Scientist: The target is a bacterial winged helix DNA-binding domain-containing protein: MGTGAVVSHPRHRLDARIHTPVRFSLMAALAATGEAEFKVLRETLEVSESLLSQHVRVLDEAGYVHVRKGYVGKRPRTWLSLTRAGTDAFEEHCEALRVISTTPVGALNEPASEPQGPVPASCDSA

The starting binder is a nanobody, numbered sequentially along its chain: EVQLVESGGGVVQPGRSLRLSCAASGFTISDYLMHWVRQAPGKGLEWIGNITPRGNTDYNPSLKSLVTISRDDSTNTLYLQMNSLRAEDTAIYYCARYVSGLLEDVDNPFAHLSWGKGTLVTVSS

Backbone model:
Amino acid sequence: MGTGAVVSHPRHRLDARIHTPVRFSLMAALAATGEAEFKVLRETLEVSESLLSQHVRVLDEAGYVHVRKGYVGKRPRTWLSLTRAGTDAFEEHCEALRVISTTPVGALNEPASEPQGPVPASCDSA
Amino acid sequence: EVQLVESGGGVVQPGRSLRLSCAASGFTISDYLMHWVRQAPGKGLEWIGNITPRGNTDYNPSLKSLVTISRDDSTNTLYLQMNSLRAEDTAIYYCARYVSGLLEDVDNPFAHLSWGKGTLVTVSS
């Protein structure tokens, strides 16, 4: 947060824990649904149990997902949800993607008037 | 091999500040949710706070105004700044890496942490 800070490319704000097809999809599903059972996520994302477990471990160890274990009847079940940190990280990641996908080549380095700035320099009061 | 080494503890007077360090090796500290935890003599473990890969922090509400967690990714080091120290802050302080319990049947929140050896802070005149 400097006053004269050098603007870096927005890709540096992408989150390596989120930026894979499966992990992005997993976080997006949880953001949309709230809490979901591991089995349902596995089926929805069309991945094997072991692959989903590996991706969930990455997100869990980053602090982005909460793992709740319990039972339905006598069967052990596992549910996933986003933590507050995970929700915030996903939103920041999506914003970085949006900026990357909407920034014309040269807009950061040349004074070309590109009036398509859909996100004005509006700063919400902090 | 994963190692966490805390340092910076010692005897300090009440009202003073102290900065603890945790040097991490065997893993990249910014890929994990990292925690500070303490244990006062004869007491249970007390969570102080954590820091996410993106640098967002969360704190025990009773300590929030007295502590700050930060991280230096270039030296792979976690920090705990403590201010306005009191006798009740006397404890062994640990840094910890969160380890996923997805494949385990343990509900203890502290069972999912990999710990350093700790550094003793004694607040005493």

Colleague: All the structures and changes in binding here are predictions, not measurements.

Scientist: Does Y32R+P53S+Y98F reduce how well the binder holds onto the target?

Colleague: Yes, the predicted hold is greatly reduced. In the starting binder, Y32 in CDR1 rests against target E61, P53 in CDR2 fits against target R17, A62 and Y64, and Y98 in CDR3 lies over target D60 and E61, hydrogen-bonding to D60. The variant has no reliable pose, and no single edit can be blamed. The start remains the working design.

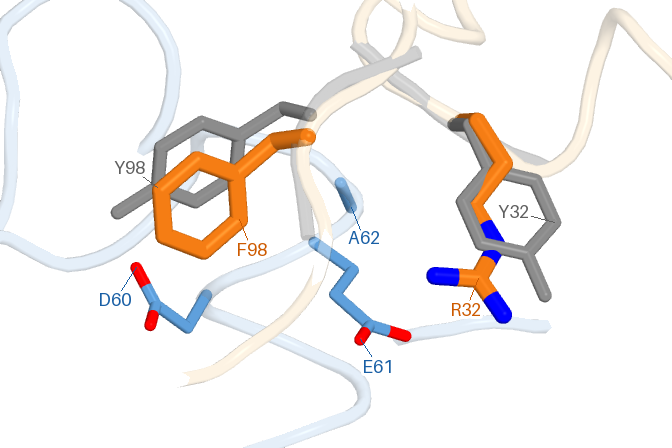
Y98F and Y32R overlaid on the earlier pose near target D60, E61 and A62, with old side chains gray, new ones orange and target residues blue. These views use one predicted model apiece and draw its polar contacts as dashes; a bond that most other predictions lack is treated as absent in the text.

Scientist: Give a verdict on S100D: tighter, looser, or same binding?

Colleague: Much looser, by prediction. Binder S100 sits against target R57, D60 and E61 and hydrogen-bonds to D60. The aspartate variant cannot be placed with confidence, but a negative charge would plausibly be repelled by those acidic helix residues.

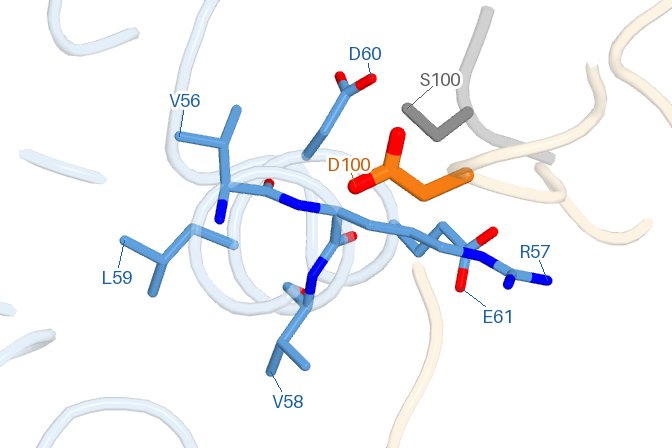
S100D overlaid on the earlier pose beside target V56 through E61.

Scientist: So if I introduce Y98R, does binding go down?

Colleague: No, predicted binding goes up sharply. Arginine keeps tyrosine's packing against target D60 and E61 and turns the hydrogen bond with D60 into a salt bridge. Binder G101 gains a backbone hydrogen bond to D60 and binder L102 reaches target F38, though binder S100 loses its backbone bond to E61. A positive charge appears to suit this acidic patch, and Y98R enters the working design.

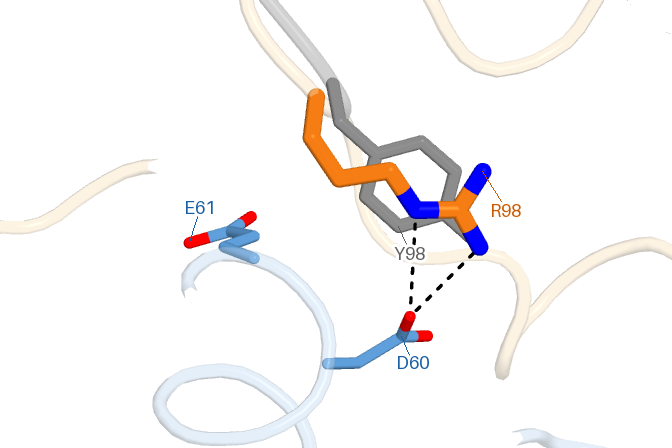
Y98R beside target D60 and E61.

Scientist: Does R54S weaken the binder's hold?

Colleague: Yes, the modelled hold is far weaker. R54 in CDR2 forms salt bridges with target D15 and E92, hydrogen-bonds to the backbone of target R13 and leans on target A89. Serine, short and neutral, manages only a backbone hydrogen bond to target Y64, and binder L102 loses target F38. Both reach and charge probably matter here.

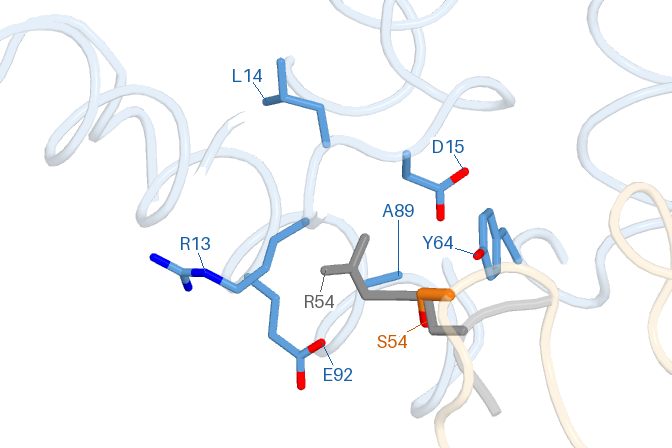
R54S among target R13, D15, Y64, A89 and E92.

Scientist: What is the verdict on S30F+Y32F+L33N: tighter, looser, or the same?

Colleague: Far looser in the prediction. Binder S30 only grazes target R17, but binder Y32 rests on target E61, while binder L33 pairs backbone to backbone with E61 and lies against target G63. No dependable pose emerges to show what the new CDR1 residues do, and their effects cannot be separated.

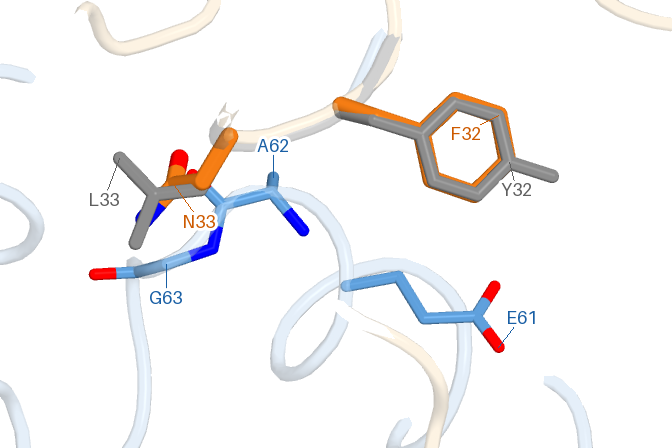
L33N and Y32F overlaid on the earlier pose near target E61, A62 and G63.

Scientist: If I introduce S30D+Y32N+L102Y, does binding drop?

Colleague: Yes, it is predicted to drop steeply. The edits remove the binder's aromatic ring beside target E61 and enlarge L102, which normally nestles against target F38, S53 and V56. Lost packing or crowding could be responsible, but the variant's placement is too uncertain to say.

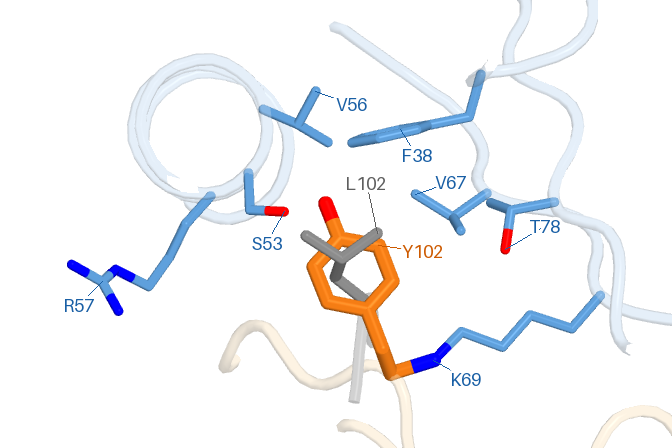
L102Y near target F38, S53, V56 and K69.

Scientist: Does S100Y reduce the hold on the target?

Colleague: No, the computed hold is about the same. Tyrosine gives up serine's hydrogen bond to target D60, but extends the packing to target V56 and regains the backbone bond to target E61. Meanwhile, binder G101 loses its bond to D60, and binder L102 loses target F38 and S53. There seems to be room for a large neutral residue, with gains and losses cancelling. The working design keeps serine.

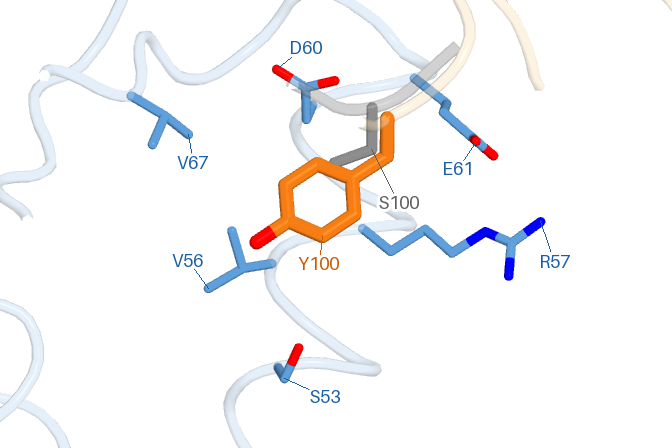
S100Y beside target V56, R57, D60 and E61.

Scientist: Tighter, looser, or the same for S30E+L33I+R98K?

Colleague: Much looser, the prediction says, with no trustworthy pose. Lysine keeps the positive charge but lacks the flat guanidinium group with which R98 meets target D60. Isoleucine branches close to the backbone, where L33 bonds to target E61. Either could matter, as could the added acid at binder position 30, so lysine alone remains untested.

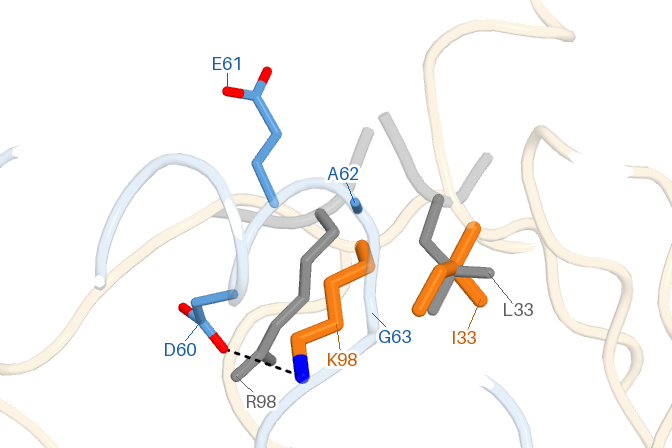
L33I and R98K beside target D60 through G63.

Scientist: So with L102Q, does binding go down?

Colleague: Yes, predicted binding drops. Leucine fits against target F38, S53 and V56, and its backbone hydrogen-bonds to target K69. Glutamine merely brushes K69. Nearby, binder S100 loses its packing against target D60 and binder G101 its bond there, although S100 regains its backbone bond to target E61. This largely hydrophobic patch probably suits a polar amide poorly.

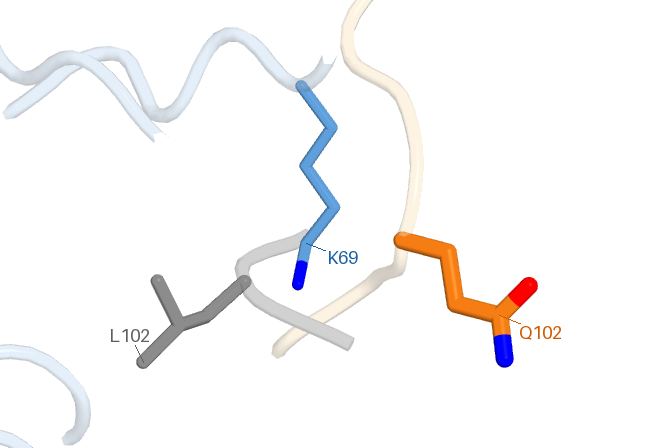
L102Q near target K69, with the old binder overlaid on the new pose.

Scientist: Does R54N loosen the binder's grip?

Colleague: Yes, the expected grip is weaker. Asparagine hydrogen-bonds to target E92, as binder N56 now does too, and binder L33 picks up target A62. These contacts apparently cannot replace arginine's salt bridges to target D15 and E92 or its bond to the target R13 backbone.

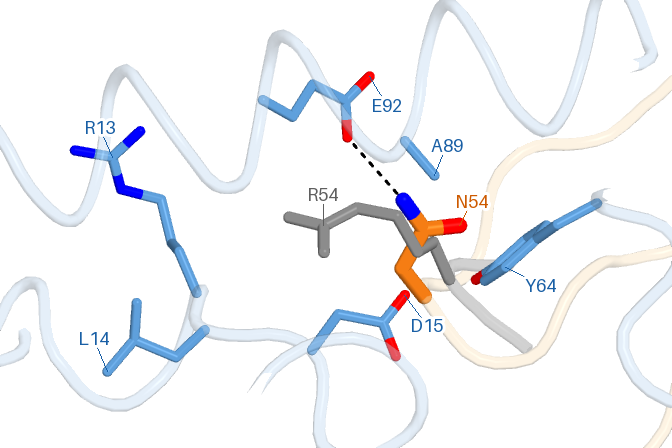
R54N among target R13, D15, A89 and E92.

Scientist: Give a verdict on Y32Q: tighter, looser, or the same?

Colleague: Far looser, as computed. Tyrosine lies against target E61, and with glutamine the binder has no well-defined placement. That modest contact hardly explains so large a loss. The ring may also support the shape of the binding loops, but that is an inference.

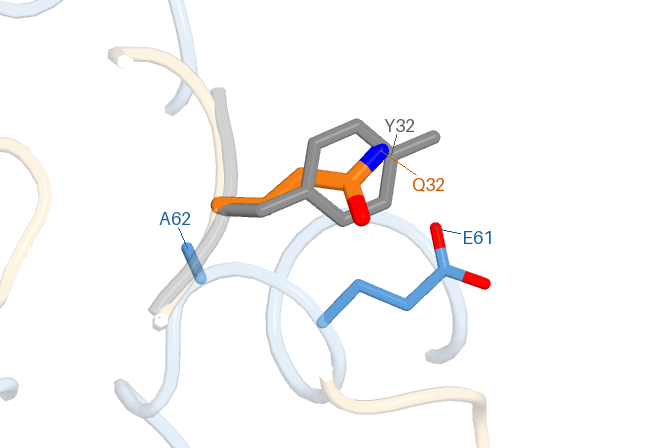
Y32Q beside target E61 and A62.

Scientist: If I put in S100K, does binding fall?

Colleague: Yes, it is predicted to fall a long way, leaving no reliable pose. Lysine might seem a match for target D60 and E61, but the serine it replaces also touches target R57, and binder R98 already pairs with D60. Since aspartate also fares badly while tyrosine is tolerated, charge looks a likelier problem than size.

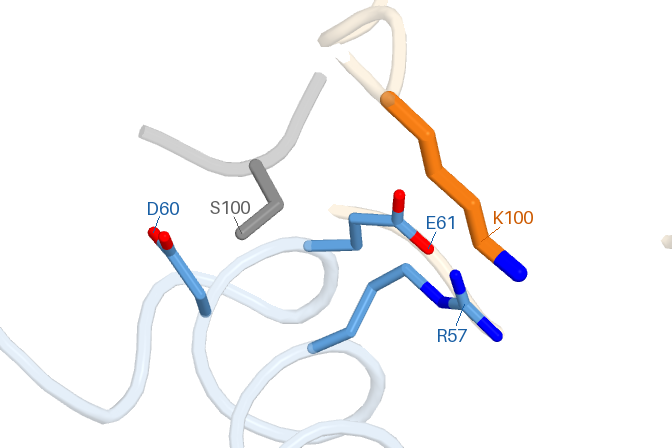
S100K overlaid on the earlier pose beside target R57, D60 and E61.

Scientist: Does L102T reduce how well the binder holds on?

Colleague: Yes, the modelled hold is reduced. Threonine makes no lasting target contact, whereas leucine reaches target F38, S53 and V56. As with glutamine, binder G101 loses its backbone bond to target D60 while binder S100 regains its own to target E61. Both variants suggest that this site needs a nonpolar side chain of sufficient length.

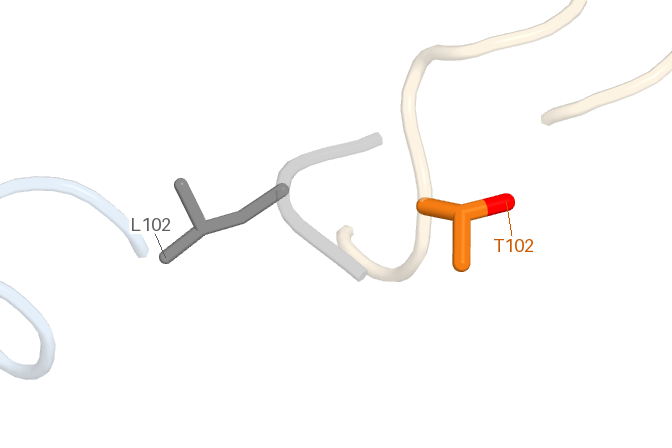
L102T with the old binder overlaid on the new pose and no target residue near enough to draw.

Scientist: Is S30K+D31Y+R54Q tighter, looser, or the same?

Colleague: Looser, by prediction. Binder K30 finds no stable partner. Tyrosine at 31 still rests against target R17 but loses aspartate's salt bridge. Glutamine at 54 hydrogen-bonds to target D15 and touches target A89, without arginine's salt bridges. Packing also slips between binder P53 and R17, and between binder S100 and target E61. Lost charge pairing is a plausible cause, though each edit's share is unknown.

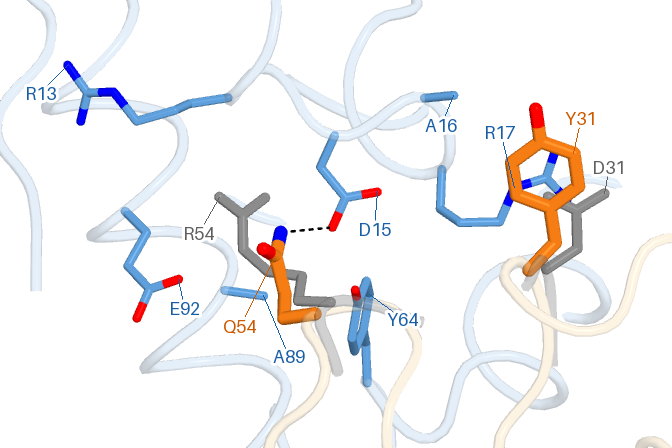
R54Q and D31Y near target D15, R17, A89 and E92.

Scientist: So if I introduce E104S, does binding go down?

Colleague: No, predicted binding goes up. Glutamate and serine both only skim target K69. Elsewhere, binder S100 regains its backbone bond to target E61, while binder R54 loses packing against target D15. These contacts do not clearly explain the gain, though removing a negative charge may help CDR3 sit against a partly acidic surface. E104S joins Y98R in the working design.

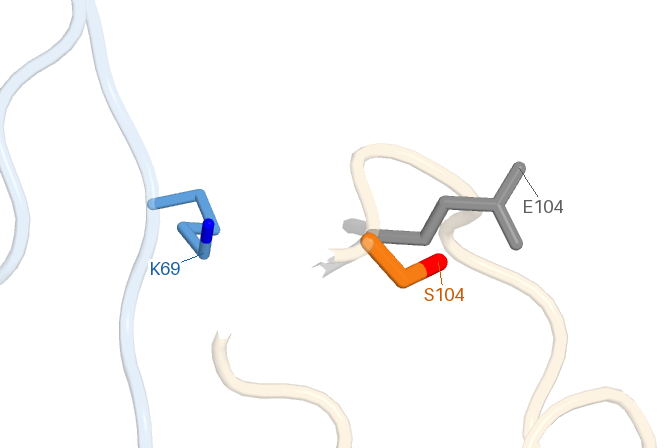
E104S beside target K69.

Scientist: Does S30R+S100G+S104G weaken the hold?

Colleague: Yes, the computed hold is much weaker, and the binder shifts position. Arginine at 30 brings a positive charge close to target R17. Glycine at 100 keeps the backbone bond to target E61 but loses serine's packing and its hydrogen bond to target D60. Glycine at 104 still just grazes target K69. Repulsion, lost contacts and a floppier CDR3 could all contribute.

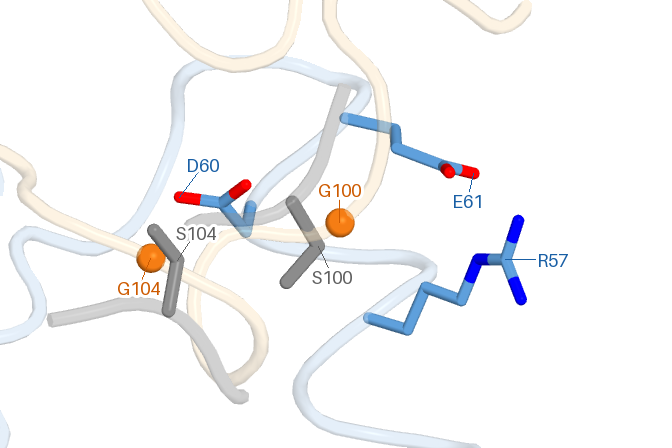
S100G and S104G with target R57, D60 and E61.

Scientist: Your verdict on P53E: tighter, looser, or the same?

Colleague: Much looser in the prediction. Proline tucks against target R17, A62 and Y64, and the glutamate variant has no dependable pose. Despite the nearby arginine, this spot seems to prefer a compact nonpolar residue, and proline's rigidity may help position its binder neighbor R54.

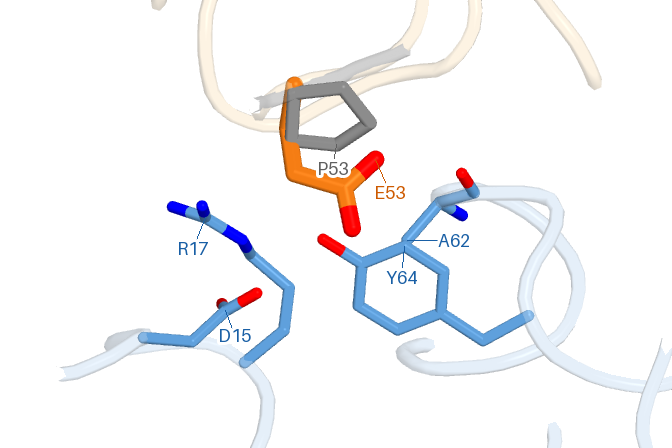
P53E overlaid on the earlier pose near target D15, R17, A62 and Y64.

Scientist: If I introduce S100T+G101S+L103F, does binding drop?

Colleague: No, it is predicted to rise. Threonine at 100 preserves serine's packing against target R57, D60 and E61, along with its hydrogen bonds. Serine at 101 keeps glycine's backbone bond to D60 and adds another through its hydroxyl. Phenylalanine at 103 settles against target S53, whereas leucine only brushed target K69. The added contacts may account for the gain, but no edit can be credited alone. All three enter the working design.

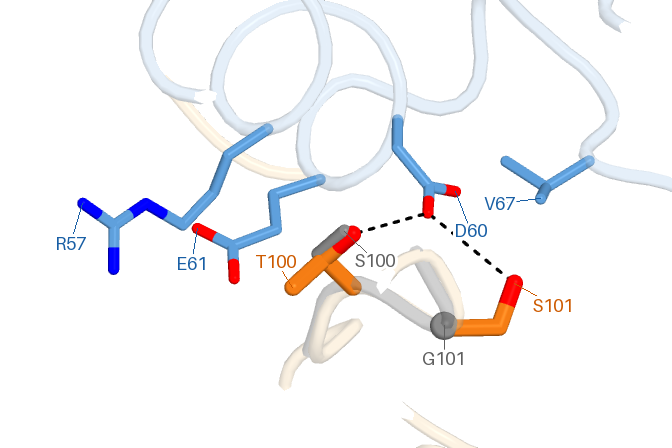
S100T and G101S beside target R57, D60, E61 and V67.

Scientist: Which design comes out best overall?

Colleague: The one carrying Y98R+S100T+G101S+L103F+E104S. It is predicted to bind far better than the start, with a confidently modelled interface. Its sequence is: EVQLVESGGGVVQPGRSLRLSCAASGFTISDYLMHWVRQAPGKGLEWIGNITPRGNTDYNPSLKSLVTISRDDSTNTLYLQMNSLRAEDTAIYYCARRVTSLFSDVDNPFAHLSWGKGTLVTVSS

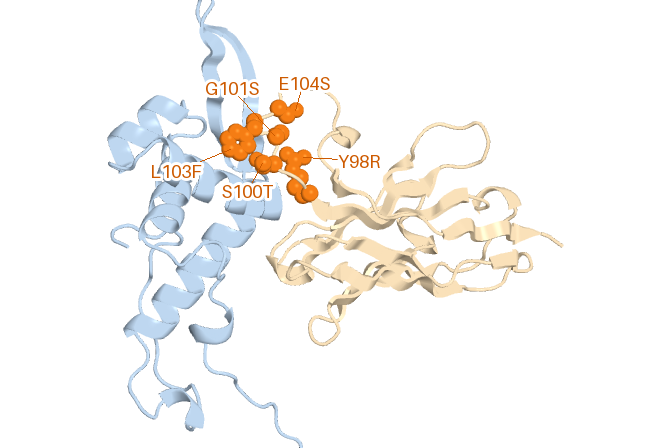
The whole final complex, with the target pale blue, the binder pale orange and the side chains that differ from the start as orange spheres.

Scientist: What does this target want from a binder?

Colleague: The predictions favor arginine at binder position 98, facing target D60 and E61, and at 54, bridging target D15 and E92. Binder D31 supplies the opposite pairing with target R17. For packing, they favor the binder's aromatic Y32, compact P53 and hydrophobic L102, with L33 retained for its backbone pairing to target E61.

In CDR3, binder position 100 does best uncharged, with serine or threonine able to bond to target D60, and serine is preferred to glutamate at 104. Binder T100, S101 and F103 are supported as a set. The predictions argue against either charge at 100, glutamate at 53, glutamine at 32, shorter neutral residues at 54 and polar replacements at 102. A positive charge at 30, close to target R17, also deserves caution, though it appears only alongside other edits.